The nanobody in this run covers a mostly helical face of an AraC/XylS-type helix-turn-helix protein. Charged and hydrophobic side chains mingle across the helices, with loops and the C-terminal tail at the edges.

Target sequence: MPEPLGERFAATREWALRRLGEPLTLEALARHAAVSPRTFSRRFLDDTGYTPMQWVMRARVDSARELLERSRRSVEQIAADVGLGTGANLRLHFQRILGTTPSEYRRTFARGEEP

Starting nanobody: EVQLVESGGGLVQAGGSLGLSCSASGLTFFIYDMGWYRQAPGKQREFVARISFAGYTRYADTVKGRFTISRDNAKNTVYLQMNSLKPEDTAVYYCSSSDFGGQTYWGQGTLVTVSS

The two are predicted to dock like this:
Amino acid sequence: MPEPLGERFAATREWALRRLGEPLTLEALARHAAVSPRTFSRRFLDDTGYTPMQWVMRARVDSARELLERSRRSVEQIAADVGLGTGANLRLHFQRILGTTPSEYRRTFARGEEP
Amino acid sequence: EVQLVESGGGLVQAGGSLGLSCSASGLTFFIYDMGWYRQAPGKQREFVARISFAGYTRYADTVKGRFTISRDNAKNTVYLQMNSLKPEDTAVYYCSSSDFGGQTYWGQGTLVTVSS
Repeated sequence: MPEPLGERFAATREWALRRLGEPLTLEALARHAAVSPRTFSRRFLDDTGYTPMQWVMRARVDSARELLERSRRSVEQIAADVGLGTGANLRLHFQRILGTTPSEYRRTFARGEEP
Repeated sequence: EVQLVESGGGLVQAGGSLGLSCSASGLTFFIYDMGWYRQAPGKQREFVARISFAGYTRYADTVKGRFTISRDNAKNTVYLQMNSLKPEDTAVYYCSSSDFGGQTYWGQGTLVTVSS
């Protein structure tokens, strides 16, 4: 059964999603996919429009969004949990990617709204 | 051009179940958040459920425990399984897609009618 182009590296993407709180390097992703880092990066960009590390960043912000909705953890704790290190880094990327702050997102969710 | 096409709507009795699907084309499906909204006659469109590109789900309080959103990235399809349906669930259900705070795309909608 032929797979759509987007299925290439699907297993590696799912593997990475379970390990967002850990170091995830281009080399580690490529090793999981059994290709060279250069090949992985090129093909991943062709498949997604993102570099592998850009995609990992988006996944980390998505995981942070989930934790903001489901927990009372501080922004600093969430940043560590999702592999972003510091609250400052989480705020930067959260604002860049989602157009709002973690605190405002949590406030909007508490009011029953979908941002 | 992005196209979202819902299917599976119809008439169902209260307490019953119905499954909706939404096929997407014209986008790289697996990088998009997908969602369902609904609009009852005379009411504003309201959020029902969302599933992120990474698989995280969120539900409106009114459907939590009864509805399940899922996605199949290989088929470019998002699903809404609706159980324990109530007359209050009667609405046109719309599929949506979003690329993280960017444009929201909408389907044409599929009508669900729940009779008492």

Residues are numbered sequentially along each chain, without an antibody numbering scheme. All structures and binding effects here are computed rather than measured, and they may be mistaken.

At the start, the binder's CDR1 lies near target T48, CDR2 reaches from target W55 across to the tail, and CDR3 sits by target I97 and L98. In each round, a script mutates the best design so far, the incumbent, and the variant is compared with it. Mutations always refer to the binder. Both chains have an R58, so watch which is which.

## Round 1: Y56L and F100I

Y56L with F100I is likely a large setback. Binder Y56 packs against target D62, S63 and E66 and hydrogen-bonds to S63, while F100 lies on target R58, V61, D62, I97 and L98. The variant has no reliable docked structure. Leucine cannot make that hydrogen bond, and isoleucine has less reach than phenylalanine, so either could contribute.

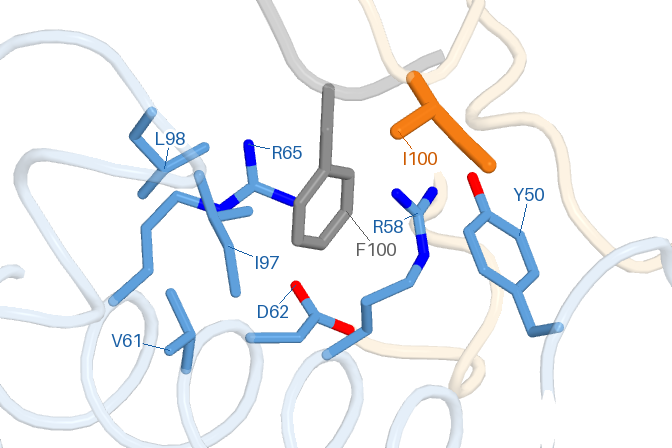
F100I overlaid on the earlier pose near target R58, V61, I97 and L98, with the old side chain gray, the new one orange and target residues blue. These views use one predicted model apiece and draw its polar contacts as dashes; only those that persist from model to model count as bonds in the text.

## Round 2: F53W and R58P

The F53W and R58P variant's affinity probably sinks far below the incumbent's. Binder F53 rests on target W55, R58, A59 and D62. Binder R58 touches target F109, hydrogen-bonds to the E113 backbone and forms a salt bridge with E114. No convincing pose emerges. Tryptophan may crowd its site, while proline removes a charge and restricts the backbone.

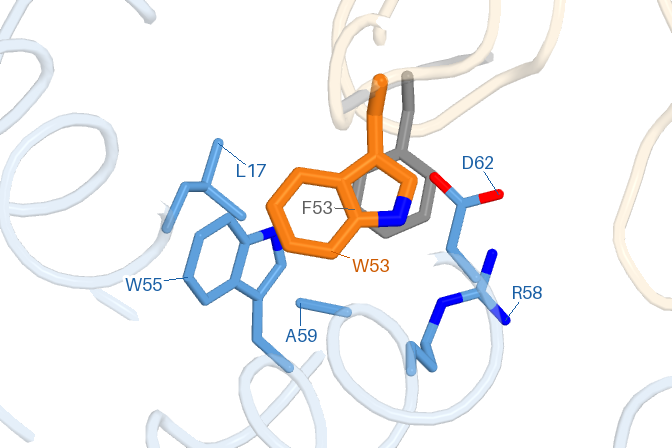
F53W overlaid on the earlier pose beside target W55, R58, A59 and D62.

## Round 3: D33E and F53K

Per the model, D33E with F53K probably lowers affinity sharply. Binder D33 forms a salt bridge with target R65, close to the like-charged D62. Glutamate pushes that charge farther out, and lysine replaces the F53 ring with a positive charge near target R58. Either might explain why the variant finds no settled placement.

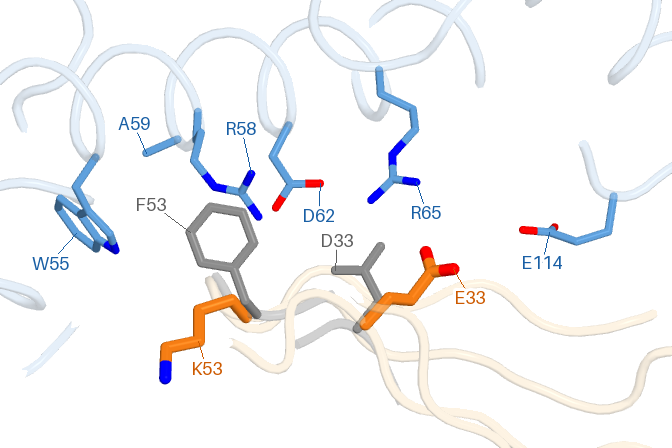
F53K and D33E overlaid on the earlier pose near target W55, R58, D62 and R65.

## Round 4: R50K and F100L

The model suggests that R50K with F100L leaves affinity much lower than before. Binder R50 bridges to target E69 and E114, despite R65 nearby. Lysine keeps the charge but lacks arginine's broad, forked tip, and leucine gives up the ring at 100. The docking is too uncertain to show which matters.

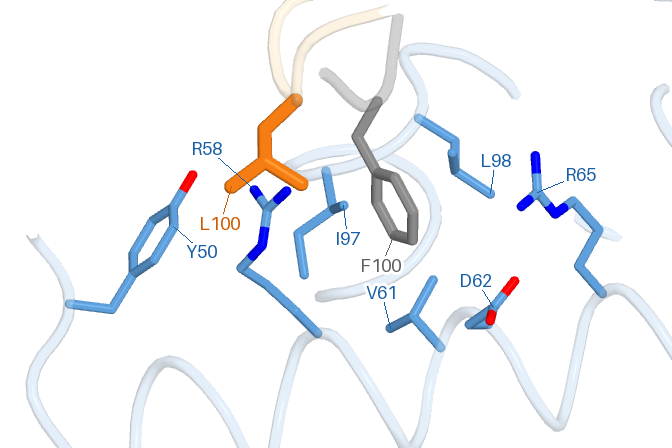
F100L overlaid on the earlier pose near target R58, V61, I97 and L98.

## Round 5: T28K and F100D

With T28K and F100D, predicted binding improves on the incumbent's. Binder T28 only grazes target D47, whereas K28 packs on D47 and T48 and hydrogen-bonds to the D46 backbone. D100 gives up the phenylalanine's hydrophobic contacts for a salt bridge with target R58, plus packing and a hydrogen bond with target Y50. The binder's I31 backbone also gains a hydrogen bond to target R58.

Each new charge sits near an opposite one, which plausibly helps, though the credit cannot be divided. Both mutations carry forward.

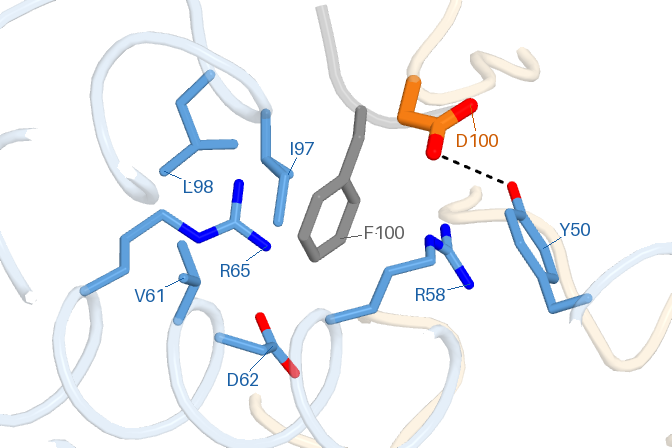
F100D with target Y50, R58, I97 and L98.

## Round 6: S52T and Y56L

Following S52T and Y56L, expected binding is greatly reduced. Binder S52 hydrogen-bonds to target D62, and Y56 now simply packs on D62, S63 and E66. Threonine adds a methyl group beside the hydroxyl, while leucine offers that polar patch only hydrocarbon. Without a dependable pose, both remain suspects.

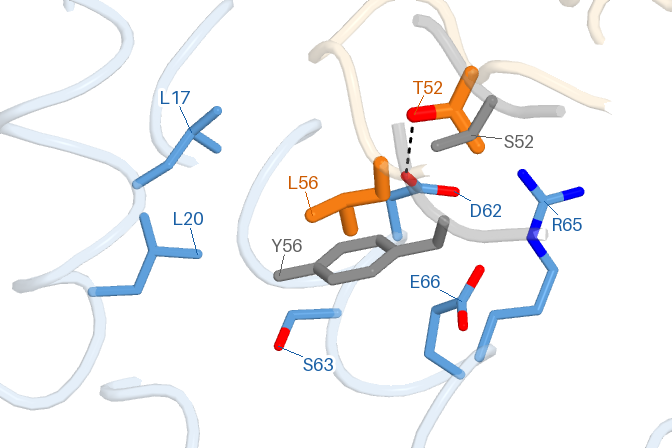
Y56L and S52T near target D62, S63 and E66.

## Round 7: F30Y

F30Y is likely a major setback. Binder F30 nestles against target L5, G6, R13 and T48. Tyrosine adds just a hydroxyl, yet the model can no longer place the binder with confidence. The site may lack room for a longer, polar-tipped ring.

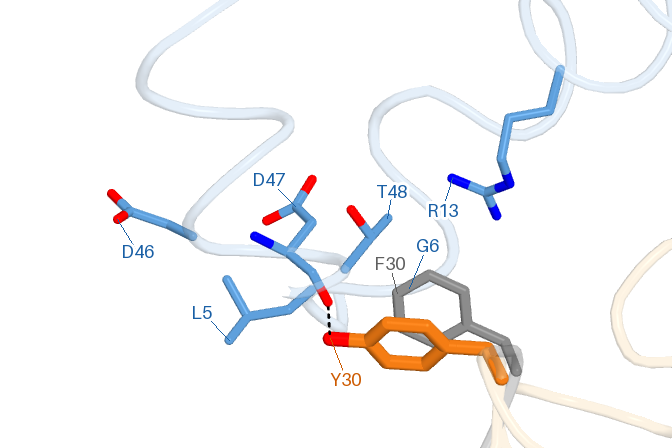
F30Y beside target L5, G6, R13 and T48.

## Round 8: I31S and D100F

The I31S and D100F variant's affinity probably falls below the incumbent's. Binder I31 packs on target T48 and hydrogen-bonds through its backbone to target R58. S31 instead bonds to the T48 backbone and touches target Y50, while binder K28 picks up target G49.

The restored F100 covers target R58, D62, R65, I97 and L98, but the aspartate's salt bridge and hydrogen bond are gone. This hints that charge pairing is worth more here than hydrophobic coverage, although I31S could also be responsible.

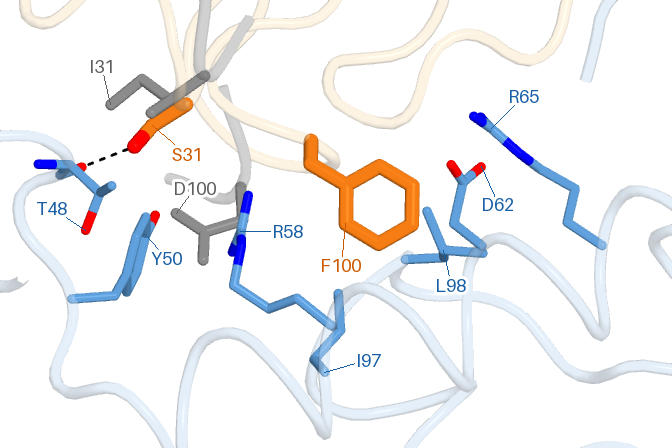
D100F and I31S among target T48, Y50, R58, I97 and L98.

## Round 9: F30W and I31Q

Per the model, F30W with I31Q probably weakens binding a great deal. Binder W30 keeps the phenylalanine's partners and adds packing and a hydrogen bond to the backbone at target D47. Q31 trades target T48 for Y50 and a bond to the G49 backbone, keeping its own backbone bond to target R58. Binder D33 gains a salt bridge to that arginine, while K28 stops packing on target D47. These mostly favorable-looking contacts do not explain the drop.

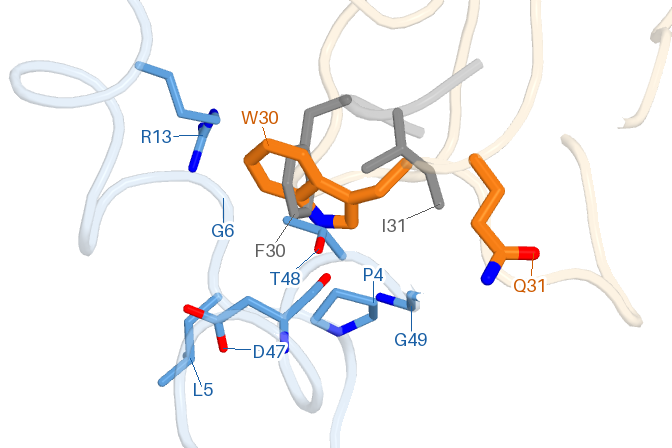
F30W and I31Q near target L5, R13, D47, T48 and G49.

## Round 10: S52F and R58N

The model suggests that S52F with R58N leaves affinity far lower. Phenylalanine puts a bulky ring where binder S52 bonds to target D62. Asparagine shortens and neutralizes binder R58, which in this incumbent lies against target E69 and F109. Both changes could be costly, and no trustworthy complex results.

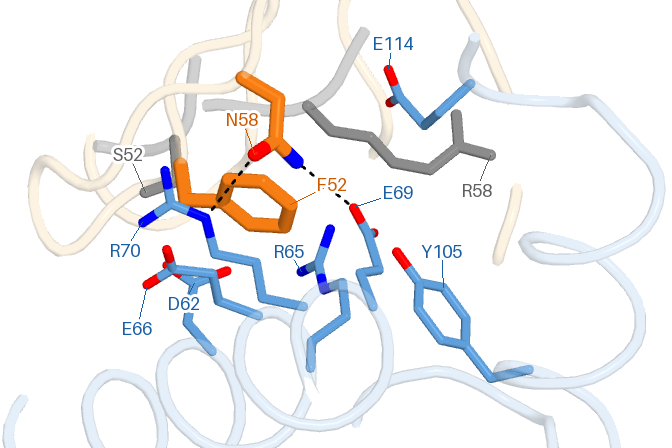
R58N and S52F near target D62, R65, E69 and Y105.

## Round 11: F53Y

With F53Y, predicted binding deteriorates steeply. The binder's ring normally fits against target W55, R58, A59 and D62, and an added hydroxyl is enough to leave the docking unresolved. Tryptophan and lysine also appeared in much weaker variants, so this site seems to prefer a plain, nonpolar ring.

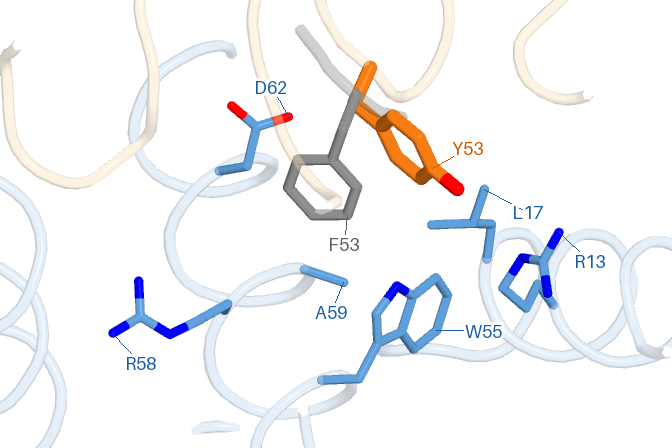
F53Y beside target W55, R58, A59 and D62.

## Round 12: R58N and D100F

Following R58N and D100F, modelled binding is heavily reduced. The mutations remove the long binder side chain lying on target E69 and F109, along with the aspartate that pairs with target R58 and Y50. No credible pose remains. Round 8 lost less with D100F, which casts suspicion on R58N without isolating it.

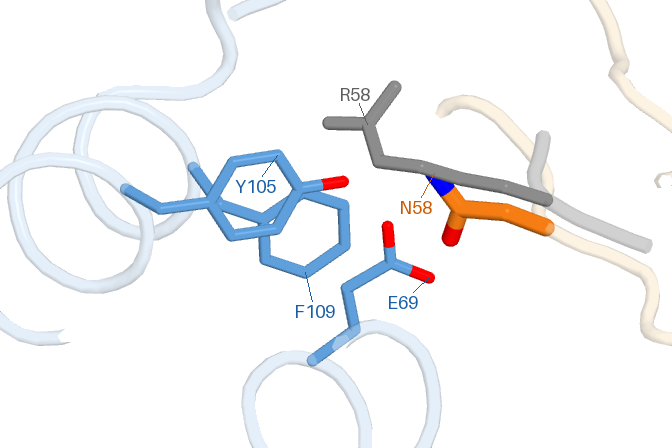
R58N near target E69, Y105 and F109.

## Round 13: R50K and R58F

R50K with R58F is likely a severe setback. Binder R50 now forms a salt bridge with target E69 and a hydrogen bond with Y105, a combination lysine may struggle to maintain. Phenylalanine at 58 might suit target F109 but offers E69 no charge. The model cannot settle on a binding mode.

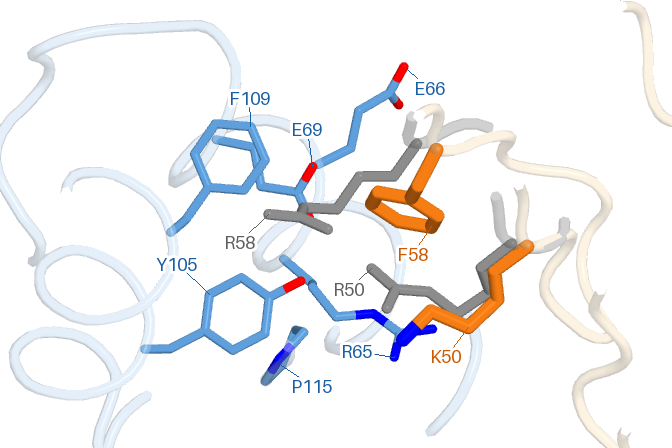
R58F and R50K near target E69, Y105 and F109.

## Round 14: I31Q and R50Q

The I31Q and R50Q variant's affinity probably drops well below the incumbent's. Glutamine replaces the binder's hydrophobic contact with target T48 and, at 50, removes the charge that pairs with target E69. The placement becomes uncertain. Both times I31Q appears it has company, so its own cost is unknown.

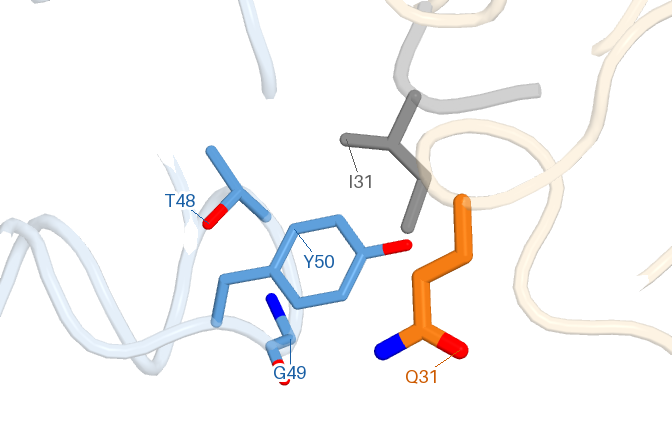
I31Q beside target T48, G49 and Y50.

## Round 15: K28F

Per the model, K28F probably lowers affinity substantially. Binder K28 engages target D46, D47 and T48, but F28 makes no lasting contact. The pose shifts: binder F30 leaves target G6, R13 and T48, while A54 gains packing and a backbone hydrogen bond with target D62. A hydrophobic ring seems poorly suited to this acidic edge, and the disturbance spreads along CDR1.

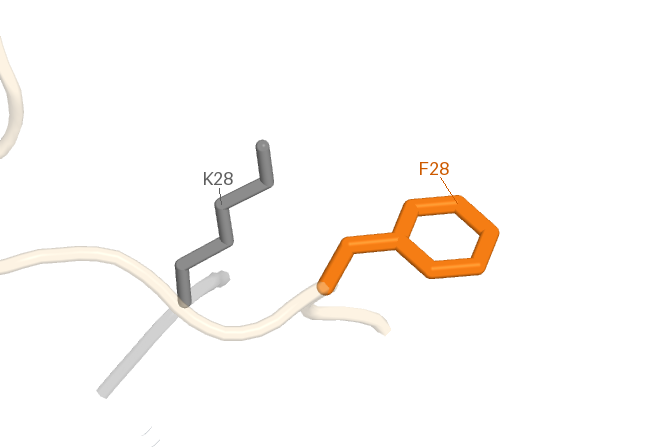
K28F with the old binder laid onto the new pose, and no target residue close enough to draw.

## Round 16: D33N and A54Y

The model suggests that D33N with A54Y leaves affinity much lower than before. Asparagine eases repulsion from target D62 but forfeits the salt bridge to R65. Tyrosine needs far more space than the binder's A54 occupies against target L17. The variant has no firm pose to separate these explanations.

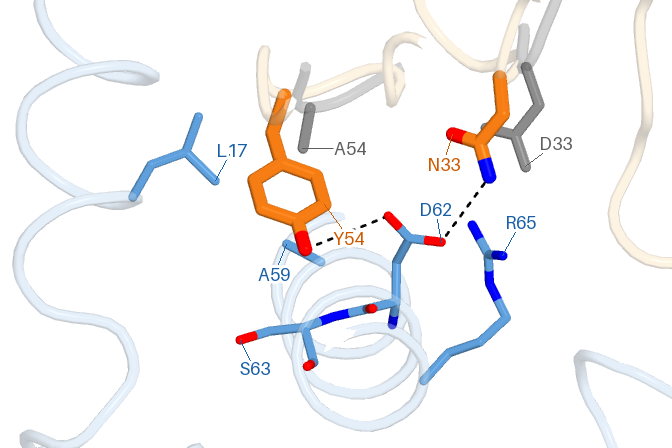
A54Y and D33N near target L17, D62 and R65.

## Round 17: S52T

With S52T alone, expected binding worsens dramatically. Threonine retains the hydroxyl that binder S52 offers target D62, yet no reliable complex forms, perhaps because the extra methyl crowds or misdirects it. This mutation could account for round 6 by itself, so that round says little about Y56L.

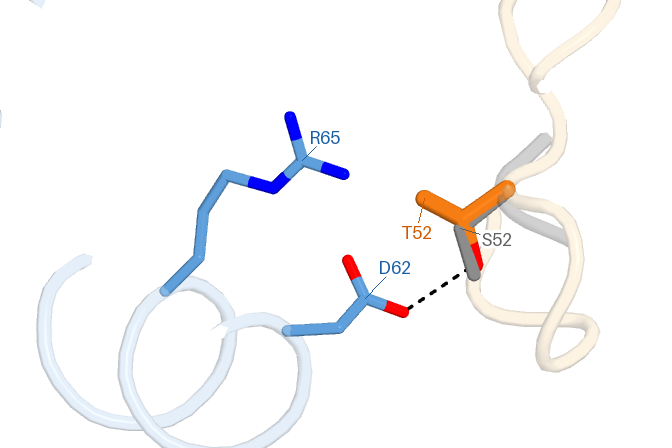
S52T beside target D62 and R65.

## Round 18: Y56H

Following Y56H, predicted binding is enhanced. Histidine keeps the tyrosine's packing on target D62, S63 and E66 and adds hydrogen bonds to both acids. Its compact ring carries nitrogen donors, which probably match these carboxylates better than tyrosine's distant hydroxyl does. Y56H joins the incumbent.

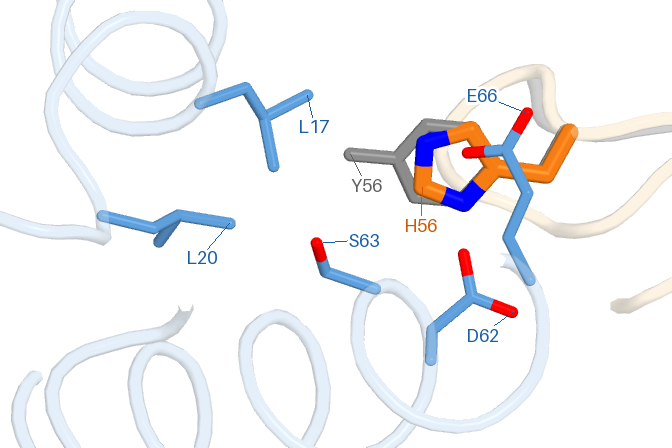
Y56H with target D62, S63 and E66.

## Round 19: F30M and A54P

F30M with A54P is likely an improvement. Binder M30 lets go of target L5, G6 and R13 but keeps T48, adding a backbone-to-backbone hydrogen bond there. P54 retains alanine's contact with target L17 and also touches D62.

The pose shifts, bringing binder F29 onto target Y50 and binder Y32 onto target R58, where it bonds to the backbone. Binder K28 loses its contacts with target D46 and D47, so they are apparently dispensable in this arrangement. Flexible methionine may let CDR1 resettle while proline stiffens CDR2, but neither is tested alone. Both are kept.

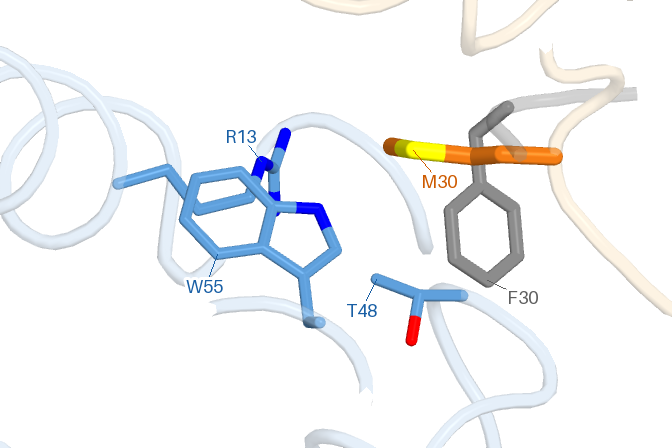
F30M near target R13, T48 and W55, with the old binder laid onto the new pose.

## The final design

The best design carries T28K, F30M, A54P, Y56H and F100D. It is predicted to bind far better than the starting nanobody, with a confidently modelled interface.

Final nanobody: EVQLVESGGGLVQAGGSLGLSCSASGLKFMIYDMGWYRQAPGKQREFVARISFPGHTRYADTVKGRFTISRDNAKNTVYLQMNSLKPEDTAVYYCSSSDDGGQTYWGQGTLVTVSS

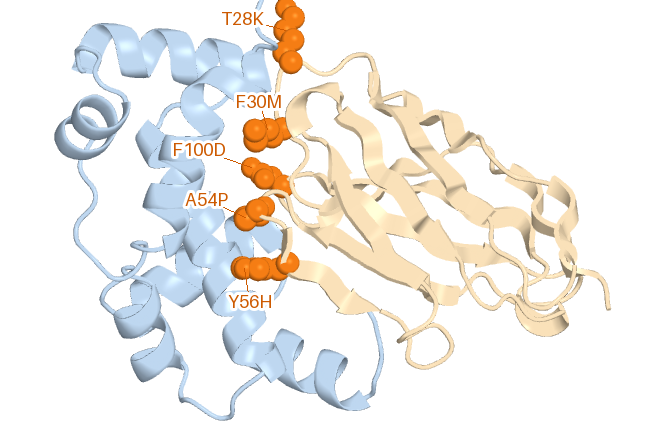
The whole final complex, with the target pale blue, the binder pale orange and side chains that differ from the start as orange spheres.

## What this target wants

The predictions favor a closely fitted CDR2 around target D62. That means a small serine at binder 52 and histidine at 56, which also bonds to target E66. They favor phenylalanine at 53 against target W55, R58 and A59, and a compact alanine or proline at 54 against target L17.

Around that center, the model prefers complementary charges. Binder D33 pairs with target R65, and D100 with target R58. Binder R50 reaches target E69, Y105 and E114, and binder R58 meets target F109, E113 and E114. Replacements at 33, 50 and 58 all come in weaker variants, though always alongside another mutation.

In CDR1, the favored pose puts binder F29 on target Y50, a flexible M30 on T48, and Y32 across target R58, D62, I97 and L98. The backbone of binder G101 adds hydrogen bonds to target R96 and I97.

The clearest things to avoid, as computed, are tyrosine at binder 30 or 53, threonine at 52 and phenylalanine at 28. Several of these look conservative, but on this surface a single extra hydroxyl or methyl can undo the predicted fit.